# Binding a macro domain: side chains along a shared sheet

The target, a macro domain-containing protein: MIHIVQGDLLKSDCTVIAHQCNCFSTMGAGIAKQIKNMYPQAYEADKSFPYSPEVRLGKLSYAYIPEKPIIIFNLYGQYDYGRSGVKTNYRALYSAMDSMFCILDEYPVPFPIKIGMPYGIGCGLAGGDWNIVYKMIEKLSVKYNRDVYLYKLK

The starting minibinder, 90 residues long: MDNVAVFMMQTKDKKKRIFFAFAVTDESREKLKEFVETGGLNEKLNETLKRLGLKREDFDDPIFMVFPKKYLKEFLEKYEVLVDGIENIV

## The site

Strand 3 of the binder pairs with the target strand running from Ser61 to Tyr64. On one side lie the target's Glu44–Ser48 helical segment and its Phe49–Tyr51 loop. On the other lie target Ile103, Glu106 and the loop from Tyr107 to Pro110.

All structures and binding outcomes here are computed, and none has been tested by experiment. Each variant is built on, and compared with, the baseline, meaning the best design so far. Substitutions always refer to the binder.

## The Glu106 edge and the Pro50 loop

The first variant is p.Asp60Lys + p.Lys78Leu. Binder Asp60, in a loop, holds its negative charge close to target Glu106, while Lys78, in helix 3, makes no lasting contact. The variant ranks better and becomes the baseline. Lys60 forms a salt bridge with target Glu106, and Leu78 rests against target Pro110. Turning repulsion into attraction and adding a nonpolar contact could both help, and the credit cannot be divided.

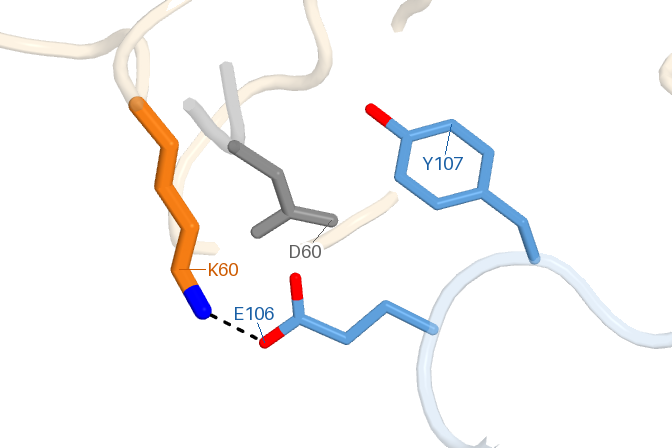
The p.Asp60Lys substitution near target Glu106 and Tyr107, with the old side chain gray, the new one orange and target residues blue. In every panel, a dashed line is a polar contact in that particular model; the description keeps to bonds found in a majority of the models.

In strand 3, p.Phe64Tyr adds a hydroxyl to a ring lying against target Ser48, Phe49 and Pro50. This variant is predicted to bind worse. The tyrosine hydrogen-bonds to target Ser48, including its backbone, and also meets target Ala45 and Ser61. These contacts look favorable and do not explain the decline.

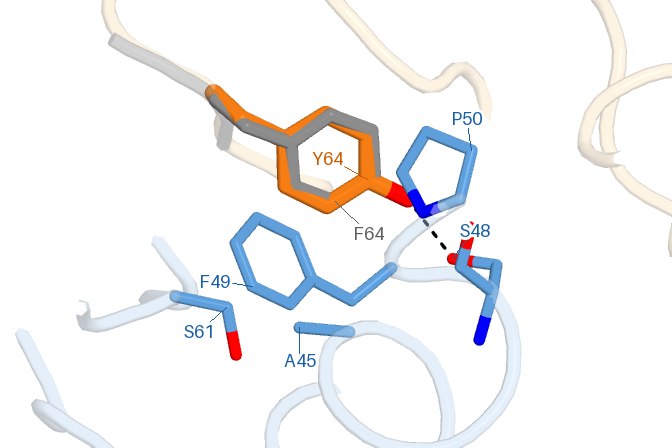
The p.Phe64Tyr substitution among target Ala45, Ser48, Phe49, Pro50 and Ser61.

Binder Val36, in helix 1, touches target Pro50 and Tyr51. With p.Val36Trp, the design is less likely to bind, by the model. Tryptophan keeps only the Pro50 contact, and binder Leu32 and Lys33 both lose hold of that proline. The large indole probably keeps the helix from settling against the loop.

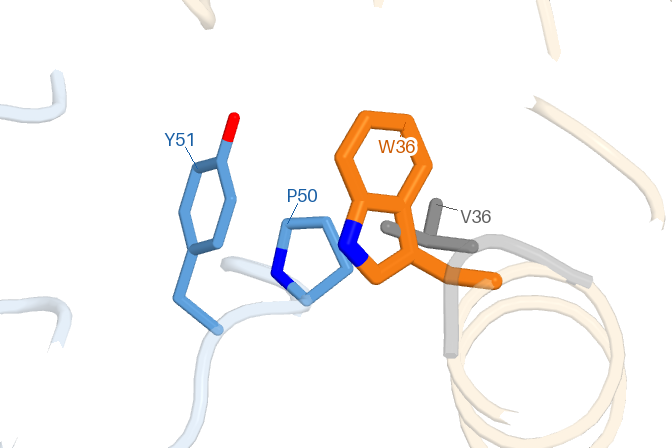
The p.Val36Trp substitution beside target Pro50 and Tyr51.

## The paired strand and its neighbors

Next, p.Ile63Asn replaces a strand 3 residue that contacts target Tyr62, Ile103 and Tyr107. The variant ranks better, and Asn63 is carried forward. Asparagine touches only target Ile103, but binder Arg17 now hydrogen-bonds to the target Glu106 backbone, binder Phe19 reaches target Tyr107, and binder Met65 reaches target Tyr64. Removing the branched side chain may let its neighbors fit more closely.

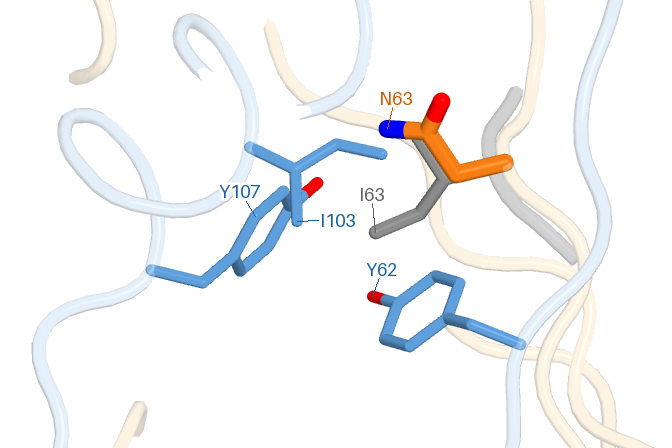
The p.Ile63Asn substitution with target Tyr62, Ile103 and Tyr107.

Binder Phe64 now sits among target Ala45, Ser48, Phe49 and Pro50, its backbone hydrogen-bonded to target Tyr62. The substitution p.Phe64Glu is predicted to bind far worse. Glutamate retains only the Phe49 contact, and the backbone bond disappears. A carboxylate is costly to strip of water and probably cannot stand in for a ring in this largely nonpolar niche.

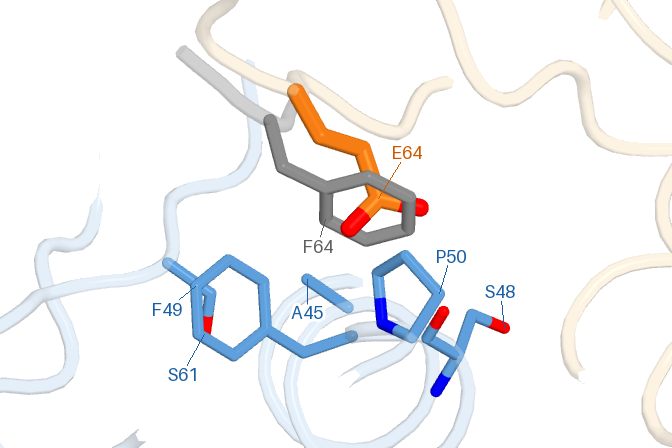
The p.Phe64Glu substitution among target Ala45, Ser48, Phe49, Pro50 and Ser61.

In strand 1, p.Phe7Met + p.Met8Ala changes a ring that meets target Pro50 and Tyr51, along with a methionine that meets target Tyr107. The pair ranks worse. Met7 reaches only Pro50, Ala8 scarcely reaches Tyr107, and binder Met65 loses target Tyr64. Reduced nonpolar coverage is a plausible cause, although either substitution could be responsible.

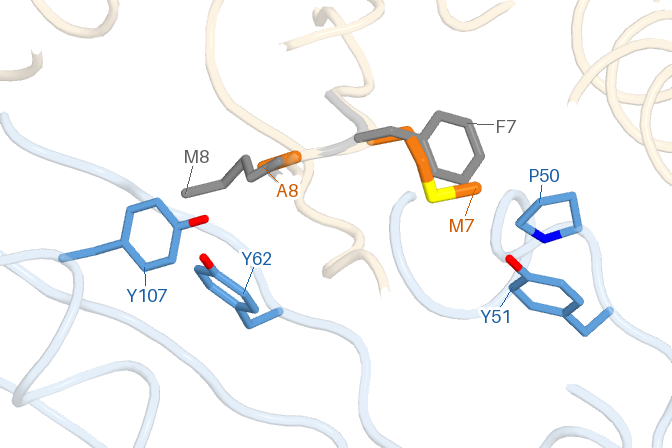
The p.Phe7Met + p.Met8Ala substitutions with target Pro50, Tyr51, Tyr62 and Tyr107.

## Helix 3 and the end of strand 3

Binder Tyr79, in helix 3, lies against target Tyr107 and Pro108 and hydrogen-bonds to their backbone. After p.Tyr79Ser, the design is far less likely to bind, by the model. Serine only grazes Pro108, and binder Phe19 loses target Tyr107. Although serine also has a hydroxyl, it seems too short to reach the backbone or cover the loop.

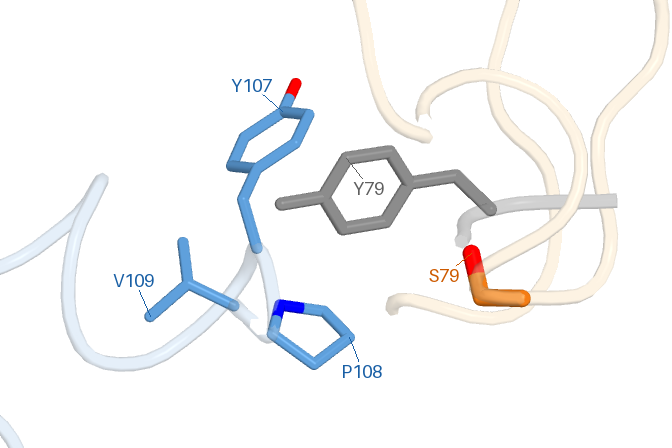
The p.Tyr79Ser substitution beside target Tyr107, Pro108 and Val109.

Earlier in that helix, p.Tyr71Leu replaces a residue that touches target Pro66 and hydrogen-bonds to target Glu67. Predicted binding is worse. Leucine preserves the proline contact but has no polar group to offer the glutamate, so the missing bond or the missing ring may account for the loss.

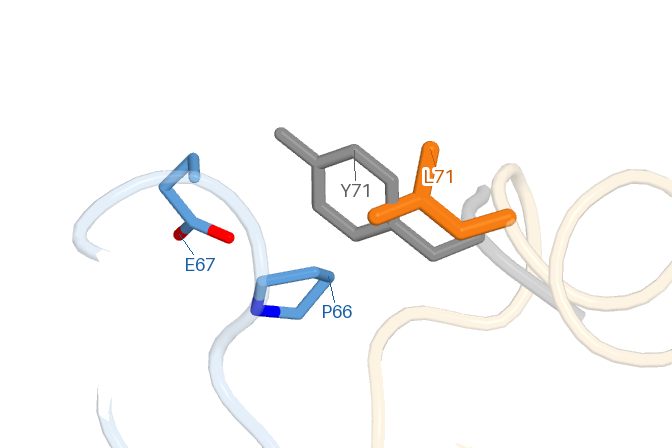
The p.Tyr71Leu substitution near target Pro66 and Glu67.

The substitution p.Tyr79Ile again removes the binder ring that contacts and hydrogen-bonds to target Tyr107 and Pro108. This variant ranks about the same and is not kept. Isoleucine hardly meets Pro108, and binder Phe19, Met65 and Phe75 lose contacts, while binder Gln10 gains hydrogen bonds with target Glu106 and Tyr107. Nonpolar bulk may preserve something that serine cannot, but the contacts do not fully explain the difference.

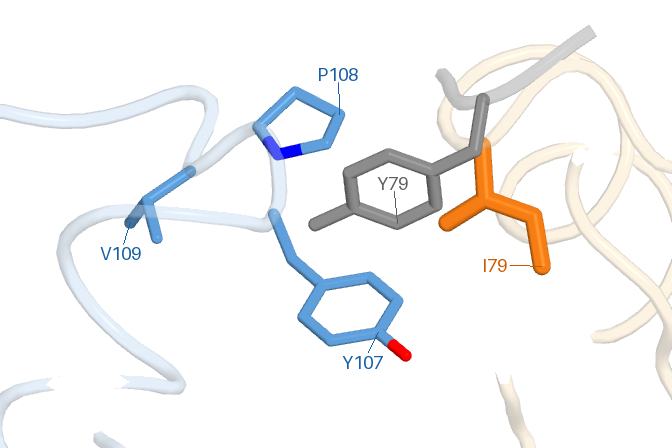
The p.Tyr79Ile substitution beside target Tyr107, Pro108 and Val109.

Binder Phe67, in strand 3, leans on target Tyr64. Enlarging it through p.Phe67Trp gives a design that ranks worse. Tryptophan makes only marginal contact with that tyrosine, and binder Lys14 loses target Glu106. The larger ring apparently cannot adopt the same fit.

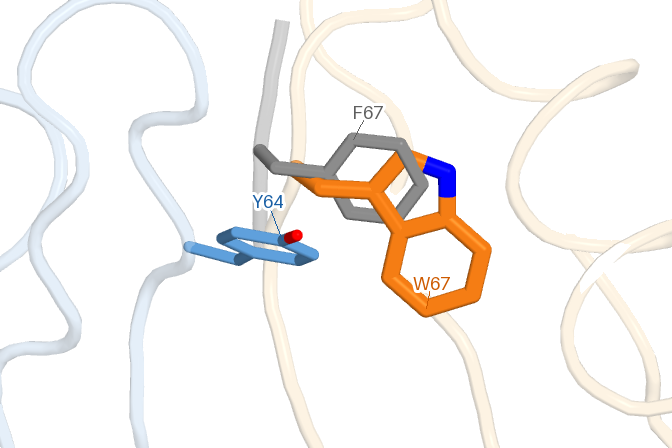
The p.Phe67Trp substitution next to target Tyr64.

## Around target Ser48 and Tyr62

In helix 1, p.Leu32Tyr replaces a leucine that only brushes target Ser48 and Pro50. Predicted binding is essentially unchanged, and Leu32 stays. The tyrosine settles against target Ser48 and hydrogen-bonds to its backbone, while binder Asp61 gains a salt bridge with target Lys59. Binder Gln10, Lys14 and Arg29 lose contacts, however, so gains and losses may cancel.

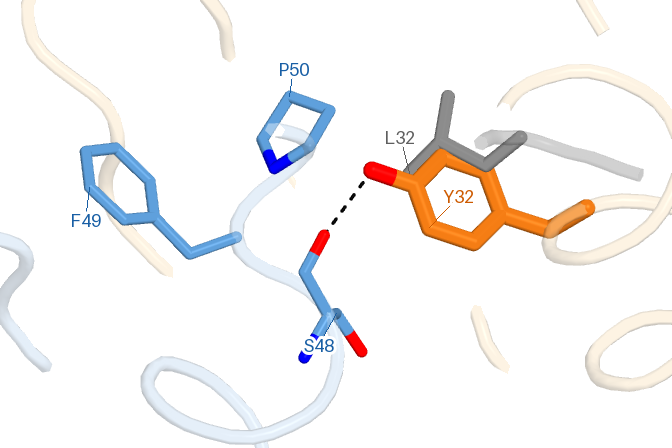
The p.Leu32Tyr substitution near target Ser48, Phe49 and Pro50.

With p.Phe7Leu, the binder ring touching target Pro50 and Tyr51 is changed on its own. The variant is about as likely to bind, by the model, and the baseline stands. Leucine has just a glancing contact with Tyr51, suggesting that this ring is dispensable. That casts suspicion on p.Met8Ala in the earlier pair, without proving it responsible, since leucine and methionine may behave differently at position 7.

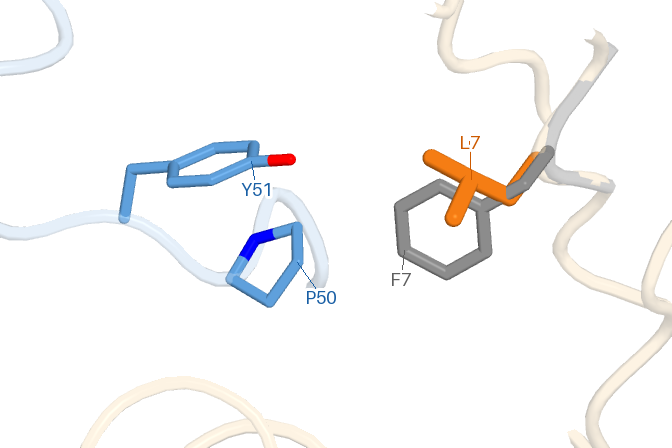
The p.Phe7Leu substitution beside target Pro50 and Tyr51.

Binder Met65, in strand 3, spans target Tyr62 and Tyr64. The variant p.Met65His ranks worse. Histidine touches and hydrogen-bonds to Tyr62, and binder Asn63 and Gln10 also gain hydrogen bonds, but binder Phe19 and Leu78 lose target Tyr107 and Pro110, respectively. A rigid, polar ring may suit this aromatic surface poorly and disturb the surrounding fit.

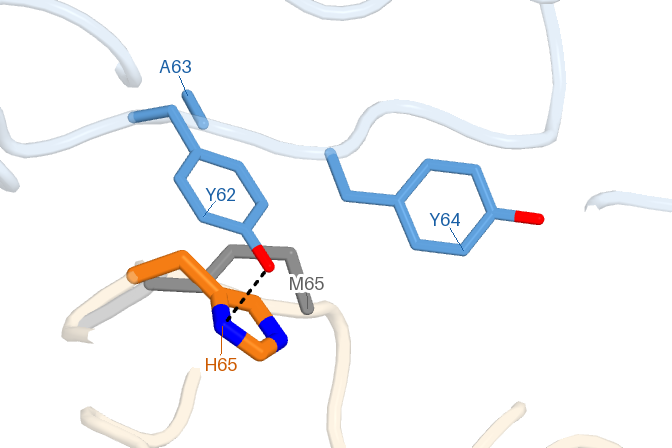
The p.Met65His substitution with target Tyr62, Ala63 and Tyr64.

The substitution p.Phe64Tyr returns, now in a baseline containing Asn63, where the binder's phenyl ring contacts target Ala45, Ser48, Phe49 and Pro50. It is predicted to bind better and joins the baseline. Tyrosine keeps those contacts and the backbone bond to target Tyr62, and adds hydrogen bonds to target Ser48.

The Ser48 bonds also formed in the earlier attempt, so they cannot be the whole explanation. The two tyrosine variants differ only at binder position 63, and the earlier one lacked this backbone bond. Asn63 may seat the strand so that the hydroxyl becomes useful.

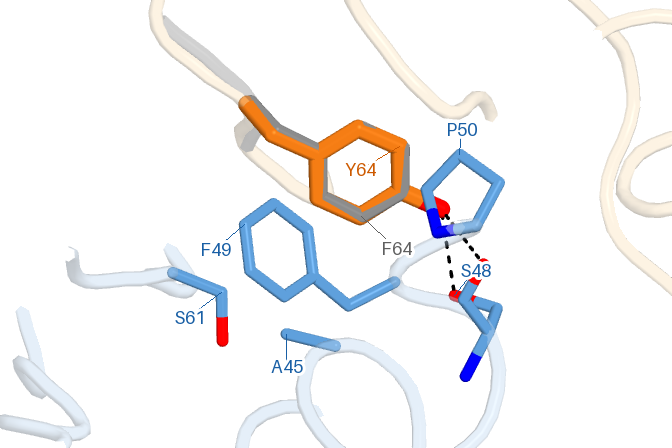
The p.Phe64Tyr substitution among target Ala45, Ser48, Phe49, Pro50 and Ser61.

## The target's tyrosines and the binder's sheet

Binder Phe19, in strand 2, rests against target Tyr107. With p.Phe19Leu, the design is less likely to bind, by the model. Leucine has no persistent contact with the target, and new contacts from binder Phe7 and Leu32 at the target's Pro50 loop do not compensate. The reach and flat face of the ring probably matter here.

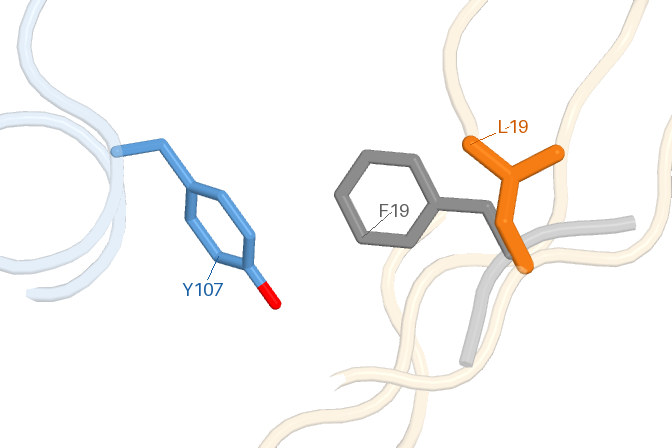
The p.Phe19Leu substitution near target Tyr107.

The variant p.Met65Ala shortens the binder side chain lying across target Tyr62 and Tyr64. Its rank is little changed, and Met65 is retained. Alanine still touches Tyr62 but no longer reaches Tyr64. Histidine lost the same contact, so its poorer outcome more likely reflects its polarity or shape.

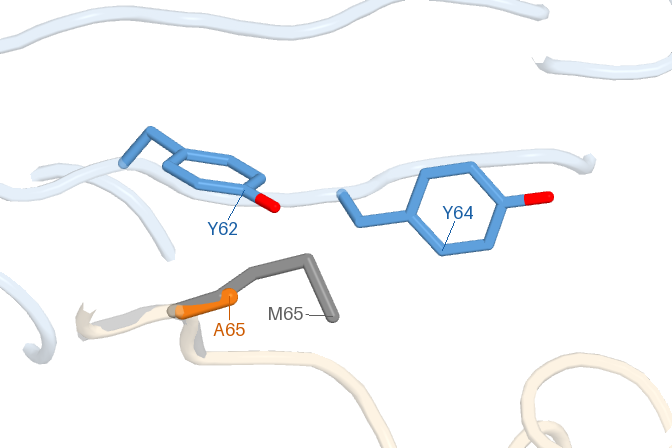
The p.Met65Ala substitution with target Tyr62 and Tyr64.

In p.Tyr79Lys, a flexible, charged chain replaces the binder tyrosine that lies on and hydrogen-bonds to target Tyr107 and Pro108. The variant is predicted to bind worse. Lysine finds no stable partner, and binder Phe75 loses target Tyr64. Taken with serine and isoleucine, this suggests that position 79 prefers a bulky, mostly nonpolar residue.

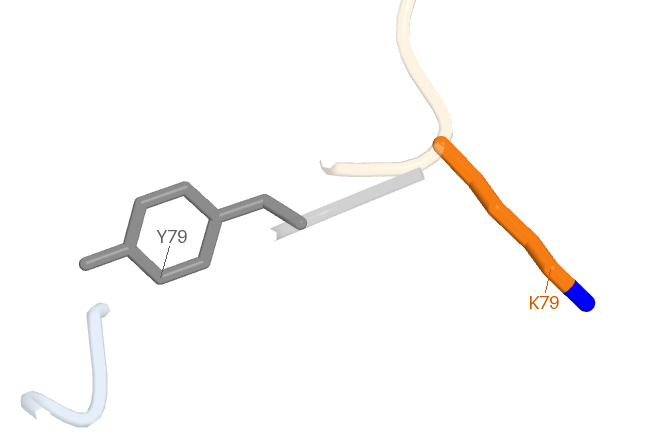
The p.Tyr79Lys substitution, with the old binder laid onto the new pose and no target residue close enough to draw.

Binder Phe22, in strand 2, has no regular contact with the target. Adding a hydroxyl through p.Phe22Tyr leaves the rank about the same, and the substitution is not adopted. Tyrosine makes no steady contact either, which fits a conservative change outside the interface.

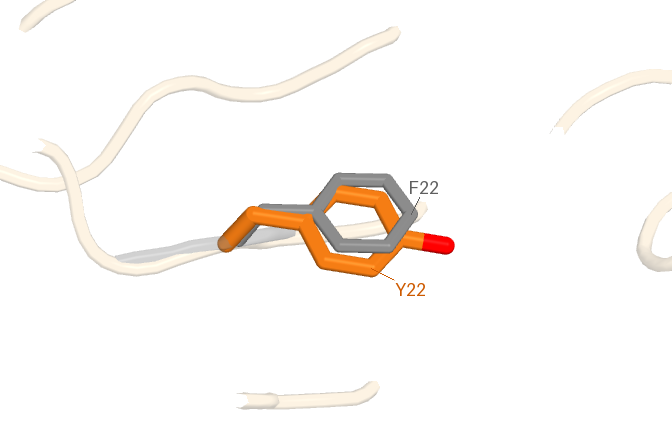
The p.Phe22Tyr substitution, with no target residue close enough to draw.

## The whole interface

The best design carries p.Asp60Lys + p.Ile63Asn + p.Phe64Tyr + p.Lys78Leu. It ranks far better than the starting design, and its interface is predicted with confidence.

Its sequence: MDNVAVFMMQTKDKKKRIFFAFAVTDESREKLKEFVETGGLNEKLNETLKRLGLKREDFKDPNYMVFPKKYLKEFLELYEVLVDGIENIV

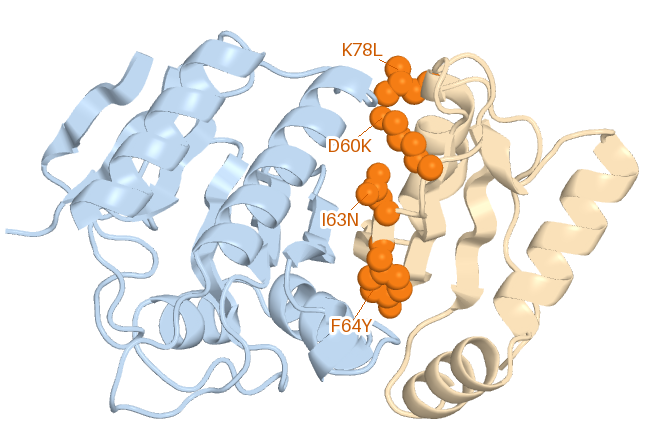
The final complex, with the target pale blue, the binder pale orange and side chains that differ from the start shown as orange spheres.

The predictions favor a binder that pairs its backbone with target Tyr62 and Tyr64, through binder positions 64 and 66, and places an aromatic ring from position 64 against target Ala45 and Ser48–Pro50. Tyrosine is preferred there alongside Asn63, whereas phenylalanine is preferred alongside Ile63.

Around target Tyr107 and Pro108, they favor phenylalanine at binder position 19 and tyrosine at 79, with isoleucine tolerated at 79. Lys60 facing target Glu106 and Leu78 facing target Pro110 are favored as a pair. Elsewhere, the preferred binder residues are a compact Val36 at target Pro50 and Tyr51, Phe67 at target Tyr64, Tyr71 near target Pro66 and Glu67, and a nonpolar residue, long or short, at 65. Binder positions 7, 22 and 32 allow some latitude.

The predictions argue against a negative charge at binder position 64, serine or lysine at 79, histidine at 65, tryptophan at 36 or 67, leucine at 19 or 71, and trimming positions 7 and 8 together. They reward added hydrogen bonds only when the surrounding fit also appears to hold.